Engineer: The target is a YciI family protein from the Telluria group.

Target sequence: MQYMLLIYADENMWDAMPADERARVSDGFTEVTKKMAAAGILKGGAQLQRARTAATVRVRQGRHKIVDGPFAETKEHLGGYYLIDVPSLEEATQWAAQLPAAAMGSVEVRGLTERQSETIVNE

Starting minibinder: SEELRRALAQARKNFRQAMKNQAELVKTLDMKSPDDRKKLLSIIRHVRRTFYEYMRLYGLAKAEQ

Every structure here is predicted, and every verdict on binding is computed from those structures rather than measured.

The first candidate makes R12P and R16K in the binder's first helix. R12 grazes target E21, while R16 forms a salt bridge with E21 and rests against the target's like-charged R24. How does it fare?

Analyst: It is predicted to bind worse than the start, which remains the current lead. No reliable pose emerges. Proline probably disrupts the helix, and lysine may replace arginine poorly, but their effects cannot be separated.

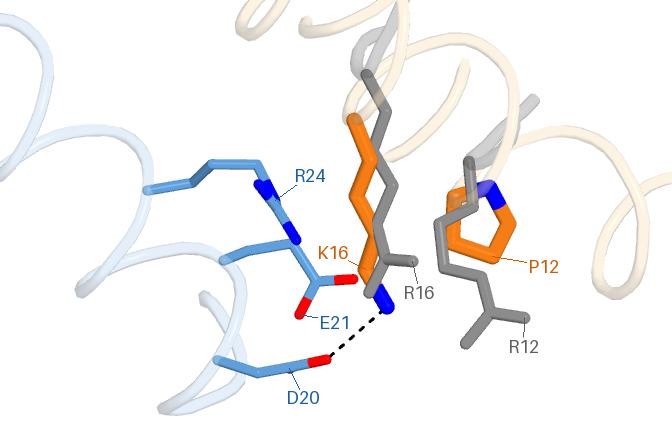
Binder substitutions R12P and R16K near target D20, E21 and R24, with old side chains gray, new ones orange and target residues blue. These views use one predicted model apiece and draw its polar contacts as dashes; a bond that most other predictions lack is treated as absent in the text.

Engineer: What about M19Q? That first-helix methionine lies against target P100 and M104.

Analyst: Predicted binding is about the same, so M19 stays. Glutamine makes no consistent contact with the target, which suggests that the methionine's packing adds little in this design.

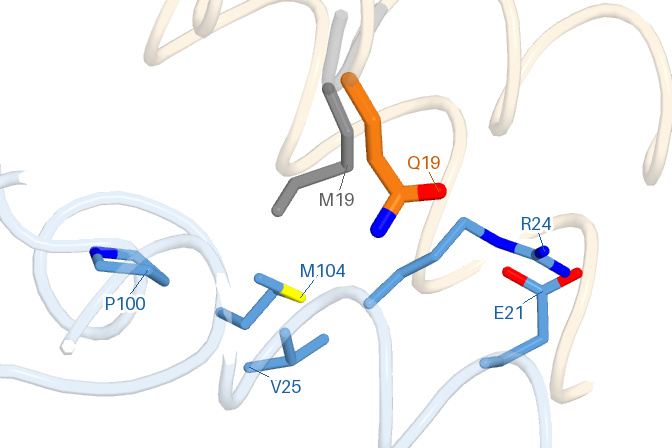
Binder M19Q among target E21, R24, V25, P100 and M104.

Engineer: In the binder's second helix, I44 touches target A103. What does I44L do?

Analyst: It leaves predicted binding essentially unchanged, and the start is still the current lead. Leucine reaches target A102 as well as A103, while binder M55 loses target A16. The gain and loss may offset each other.

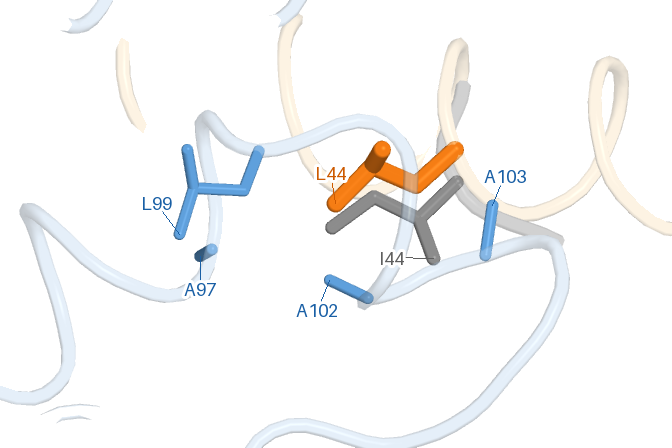
Binder I44L beside target A97, L99, A102 and A103.

Engineer: Suppose we combine L25K and Y54F. Binder L25, in the first helix, has no lasting target contact, and Y54, in the second, leans on target E21.

Analyst: This candidate is predicted to bind far better and becomes the current lead. K25 also lacks a lasting contact, while F54 meets target P18 and E21. Binder R12 now packs against target E21, Q22 hydrogen-bonds to the backbone of target L99, and the backbone of V26 bonds to target Q94. Removing the hydroxyl may let the ring settle against the nonpolar proline, though neither substitution can be credited alone.

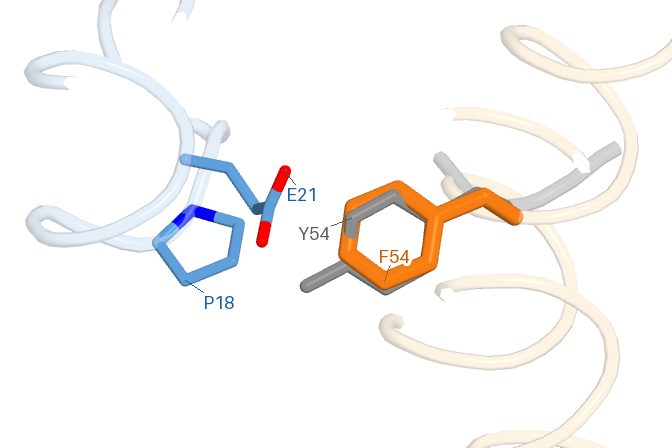
Binder Y54F next to target P18 and E21.

Engineer: In this background, binder I44 touches both A102 and A103 of the target. How does I44L do here?

Analyst: Now it is predicted to bind better, so L44 joins K25 and F54 in the current lead. Leucine touches the same alanines, so the contacts don't explain the gain. Its shape may fit better once the other substitutions have adjusted the interface.

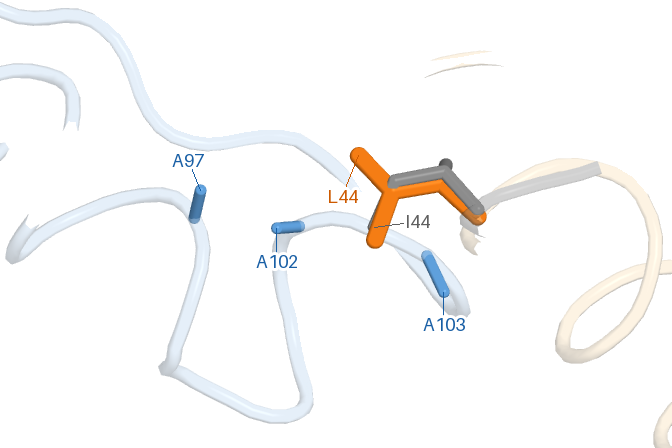
Binder I44L with target A97, A102 and A103.

Engineer: Binder K27, late in the first helix, sits near target K35 and hydrogen-bonds through its backbone to target Q94. What happens with K27A?

Analyst: Predicted binding is better, and A27 is carried forward. Alanine only brushes target Q94 and Q98, but binder M19, A23 and V26 gain packing against target R24, Q98 and Q94, respectively. Binder R12 and R16 lose salt bridges to target D20, and M31 leaves target E90. Removing the repulsion between lysines plausibly lets this end of the helix sit closer.

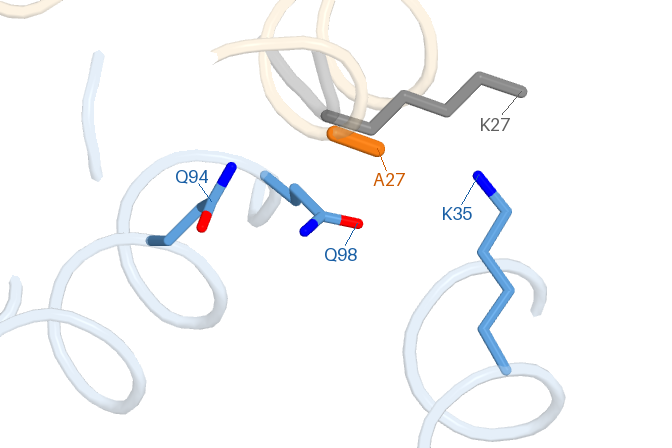
Binder K27A near target K35, Q94 and Q98.

Engineer: And Y52K, replacing a second-helix tyrosine that rests on target M13?

Analyst: There is no real change in predicted binding, so the current lead keeps Y52. Lysine finds no stable partner, while binder R48 gains a hydrogen bond to the backbone of target M104. The tyrosine's contact appears dispensable.

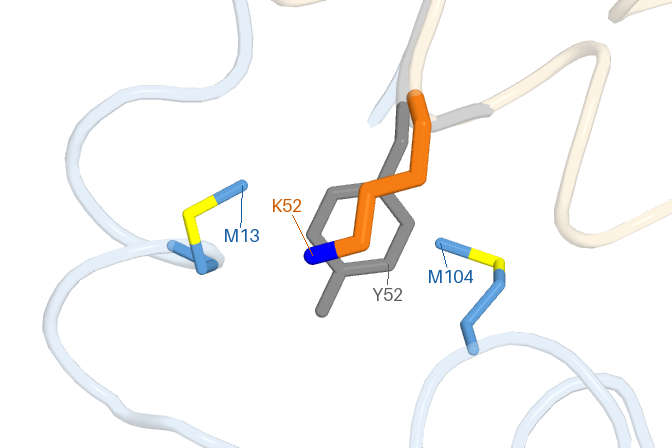
Binder Y52K beside target M13 and M104.

Engineer: Take A23L with R48N. Binder A23, in the first helix, sits against target Q98. R48, in the second, packs against target A103 and hydrogen-bonds to its backbone.

Analyst: The pair is predicted to bind far worse, with no dependable placement on the target. Leucine may crowd a tight spot, and asparagine may be too short to reach the backbone. Either or both could be responsible.

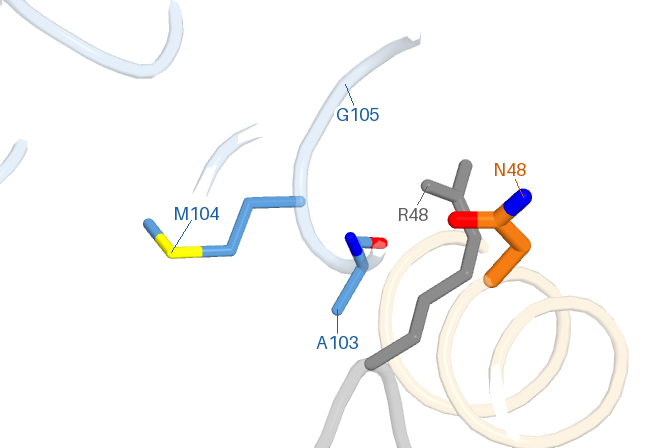
Binder R48N near target A103, M104 and G105, with the variant laid onto the earlier design's pose.

Engineer: Returning to binder Y52 and its contact with target M13, what does Y52R give?

Analyst: It is predicted to bind about as well as the current lead and is not adopted. Like lysine, arginine holds no steady contact, supporting the idea that this position contributes little.

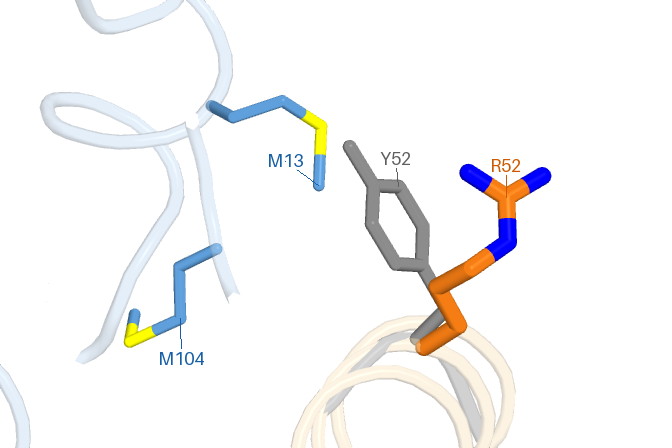
Binder Y52R alongside target M13 and M104.

Engineer: How about R16Y with F54W? Binder R16 still pairs with target E21 and lies against R24, and binder F54 covers target P18 and E21.

Analyst: Far worse binding is predicted. Tyrosine hydrogen-bonds to target E21 and packs against E21 and R24, while tryptophan adds target M17 to the old ring's contacts. Among other shifts, binder L44 loses target A97. The missing salt bridge or the bulkier ring at 54 could be the cost, but this pair cannot tell us which.

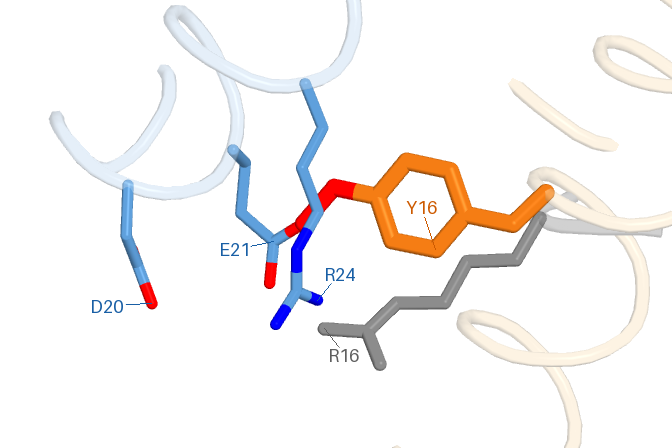
Binder R16Y facing target D20, E21 and R24.

Engineer: Another candidate has A27L and Y58M. Binder A27 skims target Q94 and Q98, and Y58, late in the second helix, lies on target P18.

Analyst: That one is expected to bind far worse, and its position on the target is too uncertain for contacts to be read. Aromatic rings often pack well against proline, so losing Y58 is a plausible cause, although leucine at 27 may contribute.

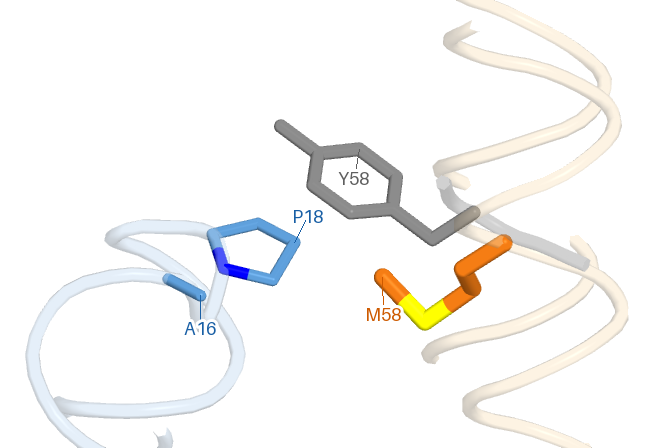
Binder Y58M by target A16 and P18, with the variant superimposed on the earlier design's pose.

Engineer: What if A27L, at that same lightly touching position, comes with M55I? Binder M55, in the second helix, contacts target M13, A16 and M17.

Analyst: The prediction is for worse binding. Isoleucine keeps those partners, and leucine packs against target Q98. However, the packing gained with K27A disappears, and the salt bridges to target D20 return. That reversal hints that bulk at 27 shifts the helix back, but an effect of M55I cannot be excluded.

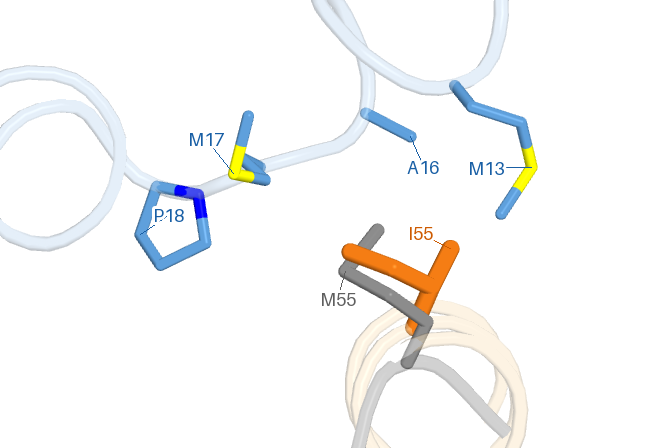
Binder M55I among target M13, A16, M17 and P18.

Engineer: What does A23V do by itself, where the binder's alanine meets target Q98?

Analyst: It makes predicted binding worse. Valine only grazes target E31, V32, K35 and Q98, while binder M19, V26 and L44 lose packing against target R24, Q94 and A97, respectively. The branched side chain seems to wedge the surfaces apart.

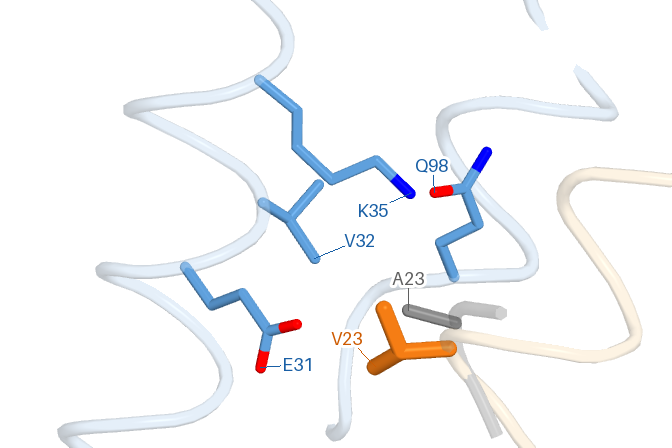
Binder A23V near target E31, V32, K35 and Q98.

Engineer: Binder M31, in the loop between the helices, touches target Q94. How does M31K compare?

Analyst: It is predicted to bind worse than the current lead. Lysine lies against target E90 and Q94, but no salt bridge appears. Binder M19 loses target R24 and V25, and binder A23 loses target Q98, so the loop change may unsettle the first helix.

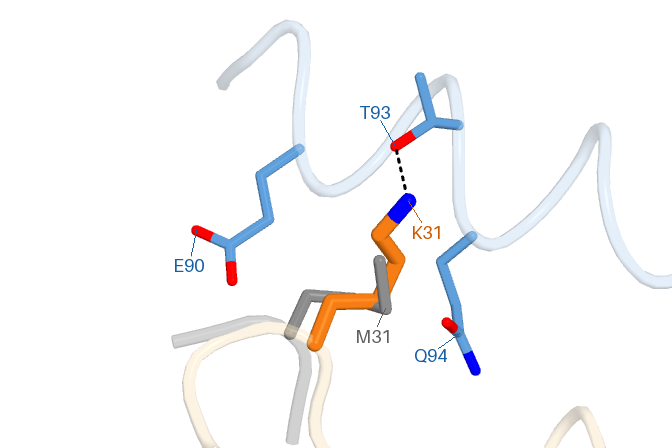
Binder M31K beside target E90, T93 and Q94.

Engineer: Consider A23I with R48Q, changing the binder's contact with target Q98 and its hydrogen bond to the backbone of target A103.

Analyst: Modelled binding is far worse. Isoleucine contacts target G28, E31 and V32 instead, with a backbone hydrogen bond to target K35. Glutamine scarcely reaches A103, and the bond there is gone. Given the valine result, bulk at 23 probably hurts, while the share due to R48Q is unknown.

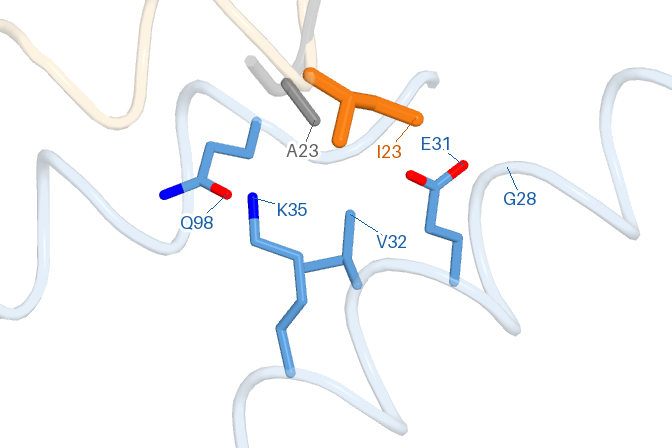
Binder A23I with target G28, E31, V32, K35 and Q98.

Engineer: And F54K, where the binder's ring lies across target P18 and E21?

Analyst: That candidate is predicted to bind far worse and yields no trustworthy pose. Although lysine could in principle pair with the glutamate, this spot apparently needs a flat, nonpolar surface more than a complementary charge.

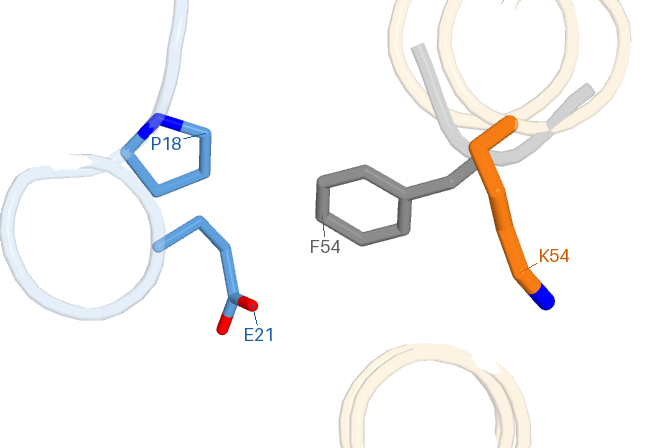
Binder F54K near target P18 and E21, with the variant overlaid on the earlier design's pose.

Engineer: Binder Y58 also rests on target P18. What comes of Y58I alone?

Analyst: Predicted binding is far worse. Isoleucine still touches P18, but binder A23, V26 and L44 lose packing against target Q98, Q94 and A97, respectively. A shorter, branched side chain may meet the proline only by tilting the binder, loosening the other end.

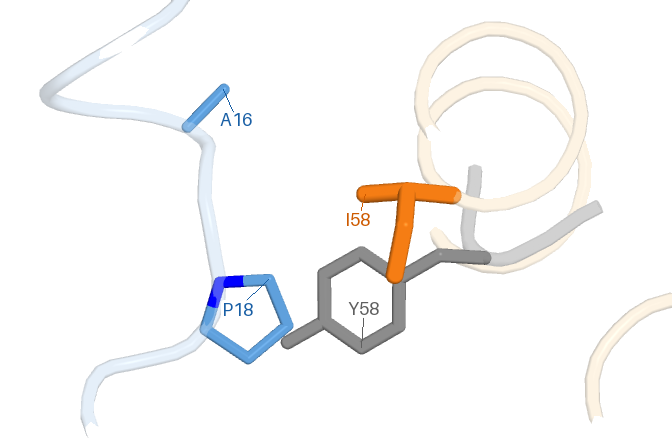
Binder Y58I next to target A16 and P18.

Engineer: In the first helix, binder Q22 hydrogen-bonds to the backbone of target A97 and L99. What is the effect of Q22L?

Analyst: It is computed to bind far worse. Leucine packs against target P100, but its side chain cannot form hydrogen bonds. Binder V26 also loses its bond and packing with target Q94, and A23 loses target Q98. The glutamine probably anchors this stretch by satisfying exposed backbone groups.

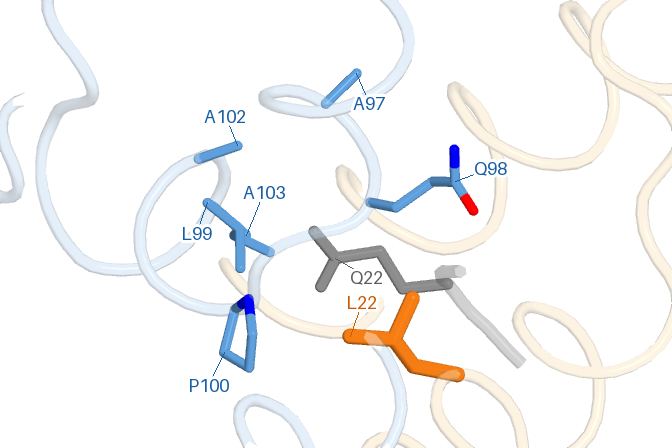
Binder Q22L among target A97, Q98, L99, P100, A102 and A103.

Engineer: What about R16W alone, replacing the binder arginine that bridges to target E21 and lies beside target R24?

Analyst: Worse binding is predicted, so R16 stays. Tryptophan hydrogen-bonds to E21 and packs against both residues, while binder A23, V26 and L44 lose some packing. The salt bridge seems worth more than relief from the neighboring positive charge.

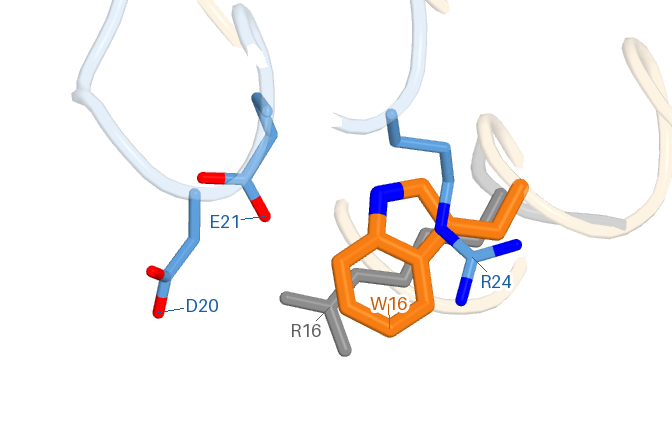
Binder R16W facing target D20, E21 and R24.

Engineer: Which design comes out best overall?

Analyst: The current lead, carrying L25K, K27A, I44L and Y54F. It is predicted to bind far better than the start, and its interface is modelled with confidence.

Its sequence is: SEELRRALAQARKNFRQAMKNQAEKVATLDMKSPDDRKKLLSILRHVRRTFYEFMRLYGLAKAEQ

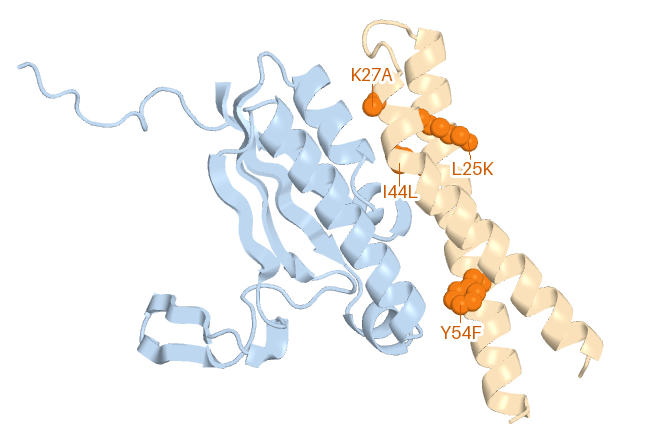
The whole final complex, with the target pale blue, the binder pale orange and side chains that differ from the start as orange spheres.

Engineer: So what does this target want from a binder?

Analyst: The predictions favor aromatic rings around target P18, supplied by binder F54 and Y58. Nearby, binder F15, F51 and M55 cover the target's methionine-rich surface of M13, M17 and M104, though no candidate isolates their contributions. Leucine at binder 44 suits the target's alanines around A102, with an advantage seen only after L25K and Y54F.

Among polar contacts, they favor binder Q22 bonding to the target backbone at A97 and L99, and binder R16 pairing with target E21. Binder R48 bonds to the backbone of target A103 and looks worth keeping, although it only changes alongside position 23. Near target K35 and Q98, small residues do best, with alanine at binder 23 and 27. In the loop, methionine is preferred to lysine at 31.

Binder position 52 tolerates lysine or arginine, and 19 tolerates glutamine in the starting design. The predictions argue against bulk at 23, positive charge at 27, and giving up the rings at 54 and 58, the hydrogen bonds at 22 or the salt bridge at 16. Less certainly, they also disfavor proline within the first helix.